# A nanobody against a DUF600 protein, one side chain at a time

The surface this nanobody covers is made of a helix, a neighboring stretch of β-sheet and the loop at the start of the target's chain. It offers a cluster of aromatic rings with acidic and polar groups alongside. The target is a DUF600 family protein from Eubacteriales. Every structure and every effect on binding described here comes from a computer model's assessment of the interface, with nothing measured.

Target sequence: MNLDFQDIFNELLNILPSGWENAIFMAEYTSGSYSMRCYSKESNNNYINVMKMKGISKPQVIKTYKALNDIFQKERMELVESSWYAITLKFDKNGKFSSDFDYNSHEENVLEYLEQWEQKNVL

Starting nanobody: EVKLVESGGGLVQPGGSLRLSCAASGSTVSDNAMGWYRQTPGKQRDLVADILILGFTAYGDSVKGRFTISRDNTKNTVYLQMNSLKPEDTAVYYCYGRKSGGPRYWGQGTQVTVSS

Computed backbone of the complex, before any changes:
């Protein structure tokens, strides 16, 4: 595993609102496609998808996700036999971050997988 | 040219502590993501700890709660405080640094041996 988390975090900072305390990002890969989502929250408020936040540039979010895809696809192509299909990144205001990888394909049930992921991480 | 020099390795008993230092020259540690990897013979390098430019830290699962990475910008040095050492922590420990978008720089490594 050789991901450049500094580059990833720099890209995510372009779409996180001022005053964020926690952020959760997830990317999921299937044959020929990918999807990404990023949530942030402040204090004890609920997580909000950055694409739904007022004041967030949707073109900037798209640009950020394209840049992240370049980083992730470089790693995934180098890990041919042990490539991951999803990554979850969490950052908090206390200066901690973590990564979690799913090495199983969920292509047949992607919507169910994403709903379960959201319930587990964003609730 | 960026140069990283590790120090502080050695022989220690199980349960003991060591502090590794990584002195940098040719670049400022605050401008780099910095970290520590370790390698046992015949195995790939494993992540021990990361510290990002803004100070975000992450640790490998086997060292969480026992090891602490820190950065002293005035000494241009990164530290790894290793507590509650176990025989499985025996390895060569490598410091690394990386500017955003650039290549990683590695030190020469320092041996840590945990044995009774």
């Amino acid at each position: 595993m050789n991901l450049d988390f500094q580059d990833i975090f720099n890209e995510l900072l372009n779409i996180l609102p001022s005053g964020w305390e926690n952020a959760i990002f997830m990317a999921e890969y299937t044959s020929g496609s990918y999807s990404m989502r990023c949530y942030s929250k402040e204090s004890n408020n609920n997580y909000i998808n950055v694409m739904k936040m007022k004041g967030i540039s949707k073109p900037q979010v798209i640009k950020t996700y394209k840049a992240l895809n370049d980083i992730f696809q470089k790693e995934r192509m180098e890990l041919v036999e042990s490539s991951w299909y999803a990554i979850t990144l969490k950052f908090d205001k206390n200066g901690k971050f973590s990564s979690d990888f799913d090495y199983n394909s969920h292509e047949e049930n992607v919507l169910e997988y994403l709903e379960q992921w959201e319930q587990k991480n964003v609730l | 040219e960026v140069k990283l020099v590790e120090s502080g390795g050695g022989l220690v008993q199980p349960g003991g502590s060591l502090r590794l230092s990584c002195a940098a020259s040719g670049s400022t540690v605050s401008d780099n993501a910095m970290g520590w990897y370790r390698q046992t013979p015949g195995k790939q390098r494993d992540l021990v700890a990361d510290i990002l430019i803004l100070g975000f830290t992450a640790y490998g699962d086997s060292v969480k709660g026992r090891f602490t990475i820190s950065r002293d910008n005035t000494k241009n040095t990164v530290y790894l405080q290793m507590n509650s050492l176990k025989p499985e922590d025996t390895a060569v420990y490598y410091c690394y640094g990386r500017k955003s978008g650039g290549p990683r720089y590695w030190g020469q490594g320092t041996q840590v041996t945990v044995s009774s």

Residues are numbered sequentially along each chain, without an antibody numbering scheme.

In the starting model, the binder's second binding loop, CDR2, covers the target's Phe5, Phe9 and Phe97. Its CDR3 meets the target's Asn2, Asp4, Asp7 and Asn10, while CDR1 touches target Gln6. Each variant carries one or more replacements in the binder and is compared with the parent sequence, meaning the best design up to that point.

## Along the helix and beside the strand

A58F + S100R is predicted to be severely damaging. In the parent sequence, binder Ala58 rests on target Phe97, and binder Ser100 hydrogen-bonds to target Asp7 and Asn10. With both small side chains enlarged, the model finds no reliable way to dock the nanobody. Crowding is a plausible cause, but it cannot be pinned on either position.

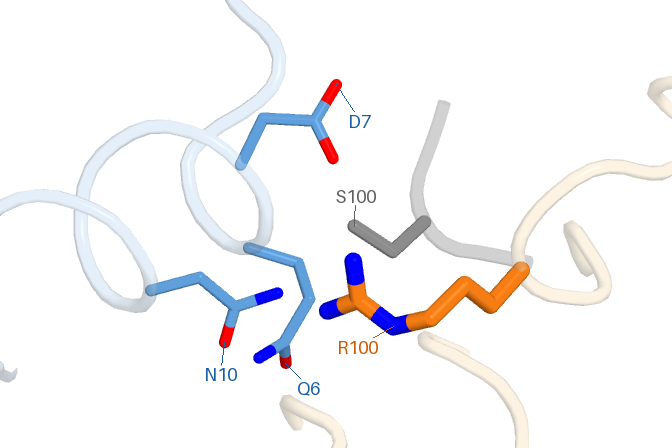
S100R near target Gln6, Asp7 and Asn10, with the variant overlaid on the parent's pose, the old side chain in gray, the new one in orange and target residues in blue. In every panel, a dashed line is a polar contact in that particular model; the text counts only contacts that most of the models share.

I53F, in CDR2, comes out far behind in the prediction. Binder Ile53 lies against target Gln6 and hydrogen-bonds to it through the backbone, whereas the phenylalanine version has no dependable placement. The replacement keeps the same backbone groups, so the likelier trouble is a rigid ring that fits poorly beside the helix.

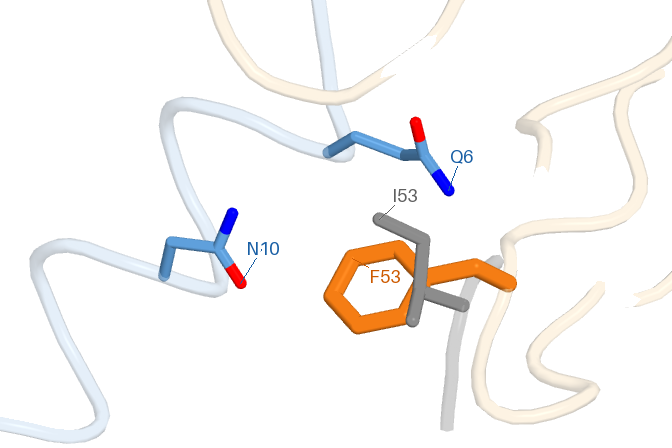
I53F beside target Gln6 and Asn10.

## CDR2 and the aromatic patch

D50Y is expected to help, and it becomes part of the parent sequence. Binder Asp50 holds a carboxylate against target Phe97, an awkward partner for a nonpolar ring. Tyr50 keeps that contact and also reaches target Phe5. Binder Ser100 loses its hydrogen bond to target Asp7 in this model, but the broader aromatic packing appears to outweigh the loss.

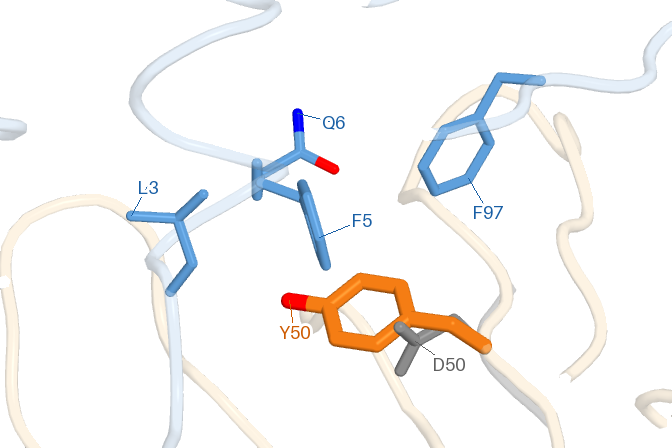
D50Y with target Leu3, Phe5, Gln6 and Phe97.

The pair I53W + R104G is computed to be highly unfavorable. It puts a bulky indole where binder Ile53 meets target Gln6, and it removes the CDR3 arginine that forms a salt bridge with target Asp4. No convincing complex emerges, and either replacement could be responsible.

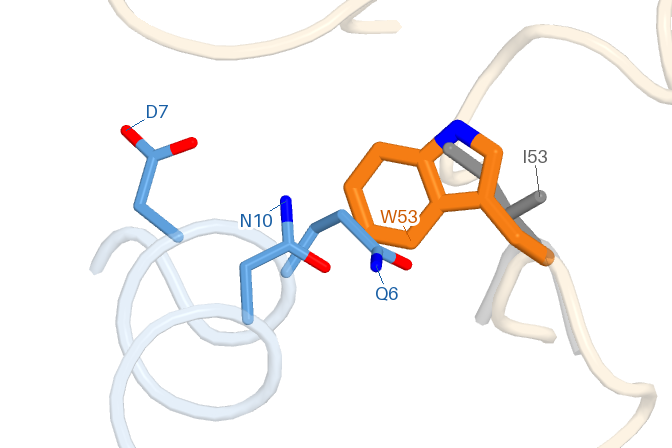
I53W, overlaid on the parent's pose, near target Gln6, Asp7 and Asn10.

A58M comes out ahead in the prediction and is carried forward. Where binder Ala58 touches only target Phe97, methionine extends to Phe5 and Ser98 as well. Binder Phe56 also regains a contact with target Phe97 seen in the starting model. A long, flexible, nonpolar side chain probably fills space between helix and strand that a methyl group leaves empty.

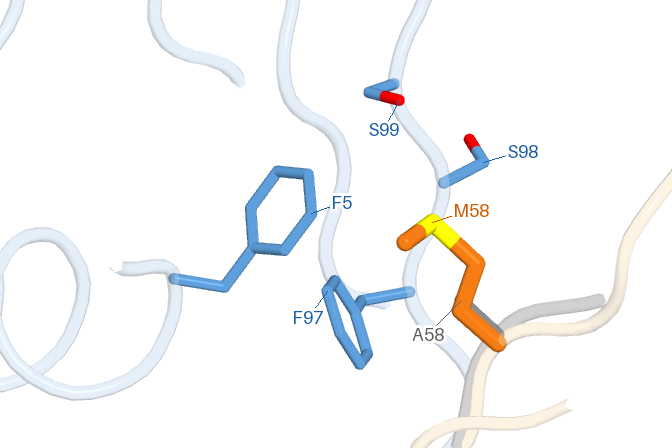
A58M among target Phe5, Phe97, Ser98 and Ser99.

Y50D + M58V is expected to hurt badly. The restored binder Asp50 only grazes target Leu3 and Phe5, and Val58 keeps target Phe5 and Phe97 but falls short of Ser98. Binder Leu52 comes away from target Phe9 and Phe97, and binder Phe56 from target Trp20.

New contacts do form in the framework, from binder Tyr37 to target Asn2 and from binder Leu47 to target Met1. This suggests that the nanobody shifts toward the target's N-terminus, and that contacts there are a poor substitute for packing on the aromatic patch.

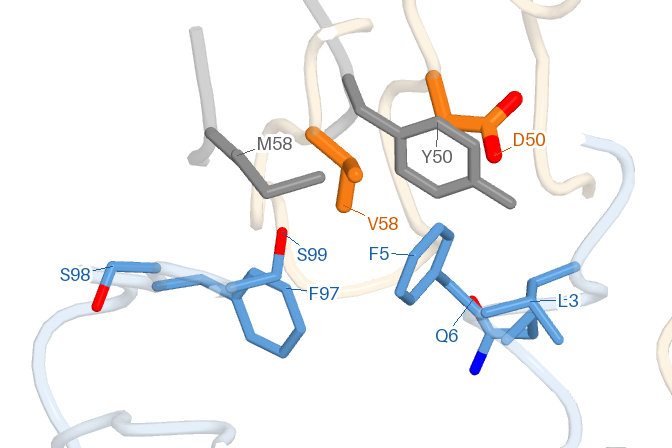
Y50D + M58V with target Leu3, Phe5, Gln6, Phe97, Ser98 and Ser99.

## CDR3 and the acidic side of the helix

R98H is predicted to be advantageous, so the parent sequence takes it up. Binder Arg98 forms salt bridges with target Asp4 and Asp7, while His98 simply sits against Asp4. The contacts do not explain why giving up those charge pairs should pay. Evidently a salt bridge in a model is no guarantee that a residue is the best choice for its position.

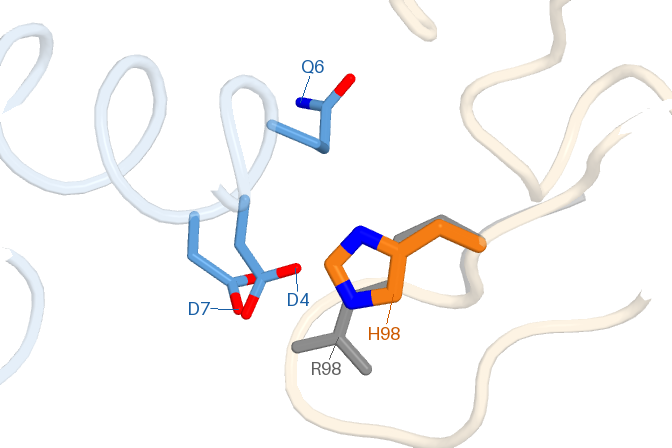
R98H next to target Asp4, Gln6 and Asp7.

Together, S100P + G101L are computed to be favorable, and both are kept. Binder Ser100, which in this parent hydrogen-bonds to target Asp7 and Asn10, gives way to a proline resting on target Gln6. Binder Leu101 preserves glycine's backbone hydrogen bond to target Asp7 and adds packing against the same residue. Both replacements restrict the backbone, so a stiffer loop may contribute, though their separate effects are unknown.

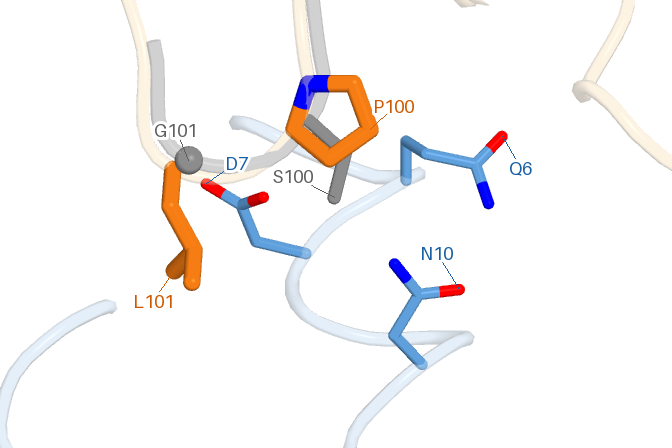
S100P + G101L along target Gln6, Asp7 and Asn10.

With P100Y, the design comes out behind in the prediction. Tyrosine touches more of the target than proline does, spreading from Gln6 to Asp7 and Asn10, and binder His98 gains a hydrogen bond to target Asp7. However, binder Tyr96 loses the hydrogen bond it makes to target Asn2 in the parent. That loss, or the loss of proline's rigidity, may cost more than the extra coverage returns.

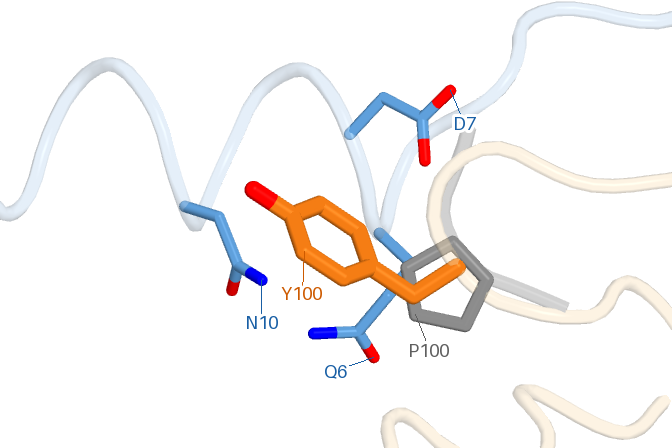
P100Y facing target Gln6, Asp7 and Asn10.

## Around target Phe5 and Phe97

M58F is expected to hurt. In the current parent, binder Met58 spans target Phe5, Phe97, Ser98 and Ser99. Phenylalanine retains only Phe97 and Ser98, and the bond from binder Tyr96 to target Asn2 again disappears. Both side chains are hydrophobic, so shape is the likely difference: methionine can bend along a surface that a flat ring cannot follow.

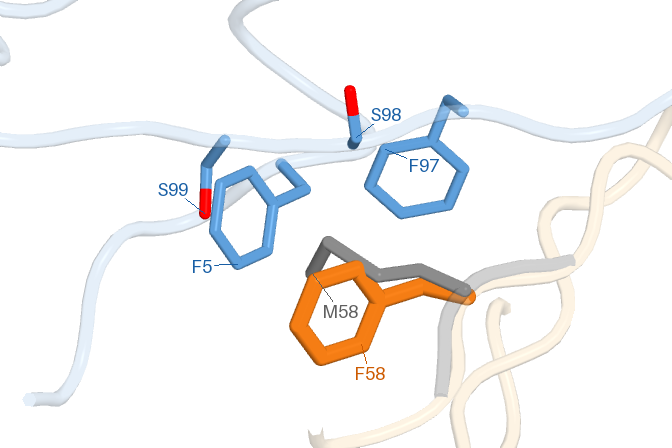
M58F against target Phe5, Phe97, Ser98 and Ser99.

Y50H is predicted to be very damaging. Binder Tyr50 lies across target Phe5 and Phe97, but with histidine there the model cannot place the nanobody with any certainty. Histidine is smaller and more polar, which suggests that aromatic character alone is not enough. A preference for a broad, mostly nonpolar face would also fit tyrosine's advantage over aspartate.

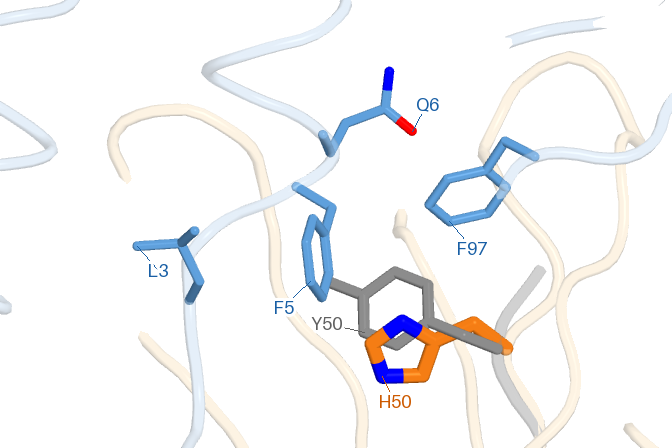
Y50H, overlaid on the parent's pose, with target Leu3, Phe5, Gln6 and Phe97.

## The N-terminal loop and target Asp4

R104K is predicted to be tolerated, finishing about level, and the parent sequence keeps its arginine. Binder Arg104 forms a salt bridge with target Asp4 and a hydrogen bond to the backbone of target Asn2. Lysine maintains only the salt bridge, which points to the charge pair as the more important interaction.

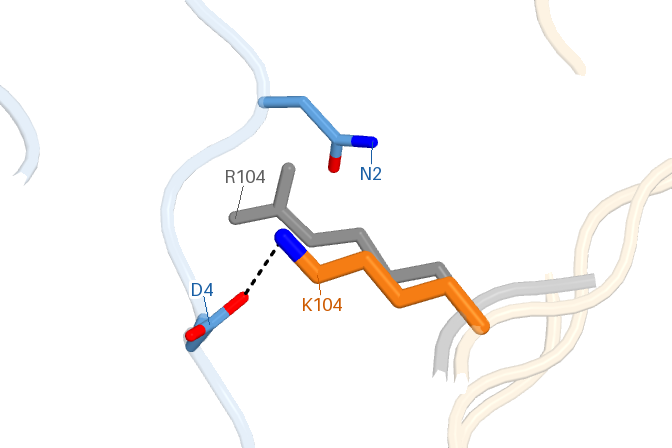
R104K beside target Asn2 and Asp4.

A33L + R104K, as a pair, comes out far behind in the prediction. The variant has no trustworthy docked structure. Since the lysine is tolerated alone, suspicion falls on CDR1, where binder Ala33 sits against target Gln6 and may leave no room for leucine.

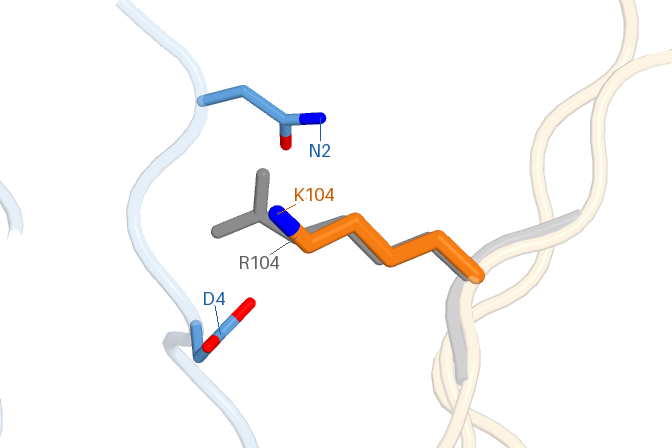
R104K near target Asn2 and Asp4, with the variant overlaid on the parent's pose.

M58V + H98K is computed to be strongly unfavorable. It shortens the binder methionine that stretches from target Phe5 to the strand, and it swaps the histidine lying on target Asp4 for lysine. The resulting complex is too uncertain to read contacts from. Both variants containing Val58 fare poorly, but each carries another replacement, so valine's share of the blame is unresolved.

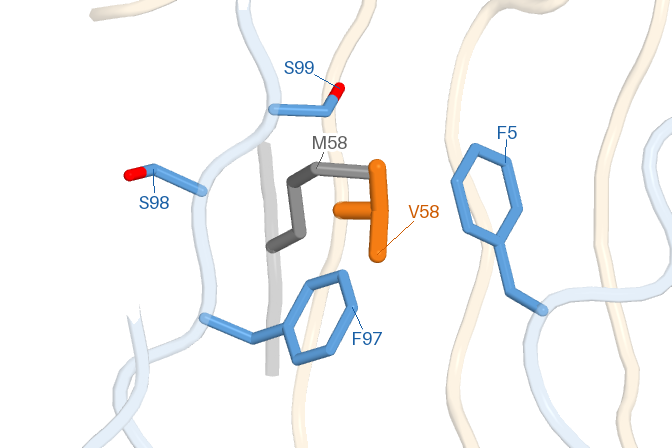
M58V, overlaid on the parent's pose, with target Phe5, Phe97, Ser98 and Ser99.

R104Q is expected to hurt a great deal. Binder Gln104 still hydrogen-bonds to target Asn2 and Asp4, but a neutral amide cannot form arginine's salt bridge. Set beside the lysine result, this suggests that the position needs a positive charge, and that reaching the same partners with hydrogen bonds is insufficient.

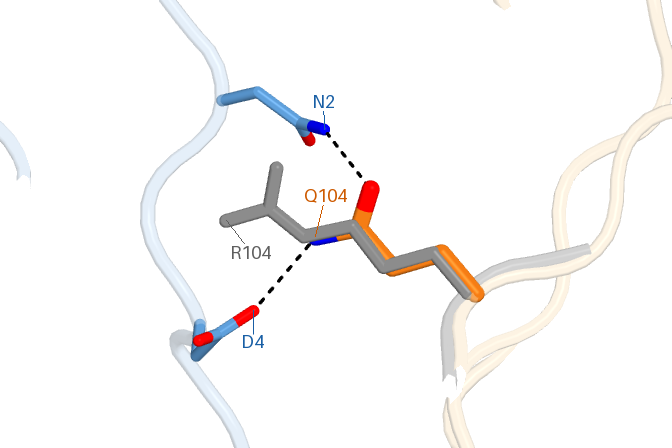
R104Q with target Asn2 and Asp4.

## The strand edge and the hydrophobic center

In the prediction, T57N comes out far behind. Binder Thr57 pairs its backbone with those of target Gly95 and Phe97, much as neighboring strands do in a sheet. Asn57 keeps only the link to Gly95. Binder Phe56 also loses touch with target Lys96, and binder Tyr96 loses its bond to target Asn2. Threonine's β-branched side chain favors an extended backbone, so it may be holding this segment in shape for pairing.

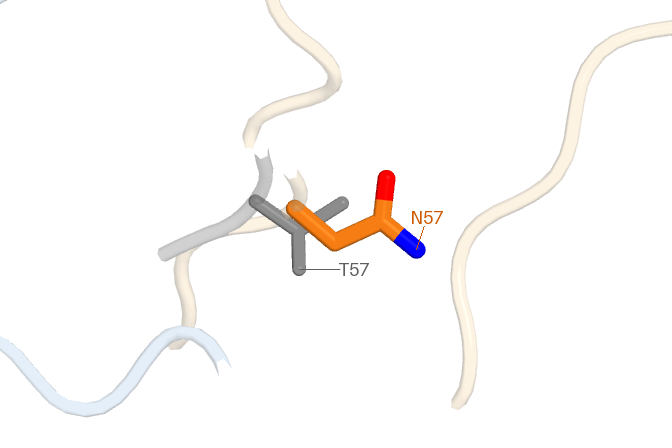
T57N, with the parent binder overlaid on the variant's pose and no target residue near enough to be drawn.

L52K is predicted to be heavily damaging. Binder Leu52 nestles among target Phe5, Gln6, Phe9 and Phe97, and the lysine variant yields no credible binding arrangement. The probable reason is the cost of burying a charged amine in a largely hydrophobic site.

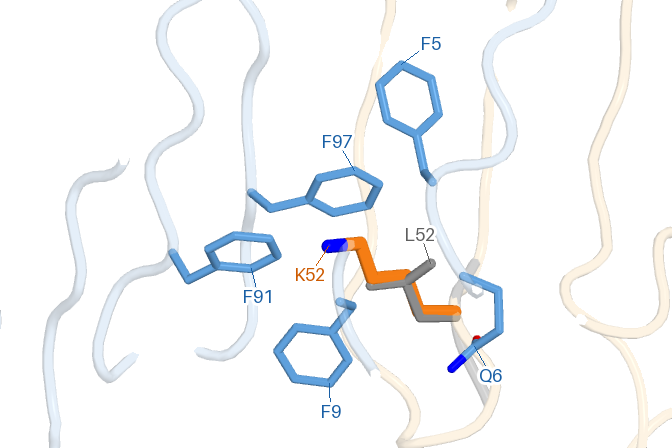
L52K, overlaid on the parent's pose, among target Phe5, Gln6, Phe9, Phe91 and Phe97.

## The base of CDR3

R104P is computed to be very unfavorable. Proline can make neither arginine's salt bridge to target Asp4 nor its side-chain hydrogen bonds, and the model settles on no clear complex. This agrees with the apparent need for a positive charge here, although proline may also distort the loop.

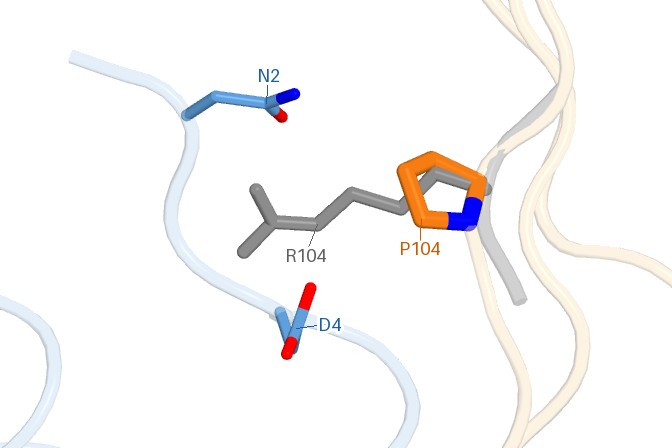
R104P, overlaid on the parent's pose, near target Asn2 and Asp4.

## What this surface wants from a binder

The best design overall carries D50Y + A58M + R98H + S100P + G101L. It comes out far ahead of the starting nanobody in the prediction, and its interface is modelled with confidence.

Final nanobody: EVKLVESGGGLVQPGGSLRLSCAASGSTVSDNAMGWYRQTPGKQRDLVAYILILGFTMYGDSVKGRFTISRDNTKNTVYLQMNSLKPEDTAVYYCYGHKPLGPRYWGQGTQVTVSS

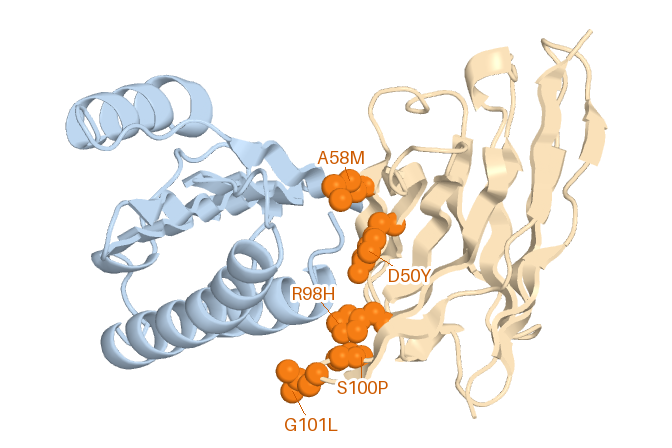
The whole final complex, with the target in pale blue, the binder in pale orange and the side chains that differ from the start as orange spheres.

The predictions favor a hydrophobic CDR2 fitted closely to target Phe5, Phe9 and Phe97. On the binder, that means a broad ring such as tyrosine at 50, leucine at 52 and a flexible methionine at 58, with threonine at 57 supporting backbone pairing to the target's strand. Binder Leu54 and Phe56 also cover this patch, though no variant tests them.

In CDR3, the predictions favor arginine or lysine at 104, opposite target Asp4. Positive charge is not preferred everywhere, since histidine outperforms arginine at 98. Binder Pro100 and Leu101 do well as a pair against target Gln6 and Asp7. The hydrogen bond from binder Tyr96 to target Asn2 may be worth preserving, as several losing variants lack it.

The predictions argue against aspartate or histidine at binder position 50, lysine at 52, asparagine at 57, a rigid ring at 58 and an uncharged residue at 104. They also discourage extra bulk at 33, 53 and 100, which all face target Gln6, although some of that evidence comes from paired replacements. Larger side chains are favored where they extend the packing on the aromatic patch, while compact ones fare better around that glutamine.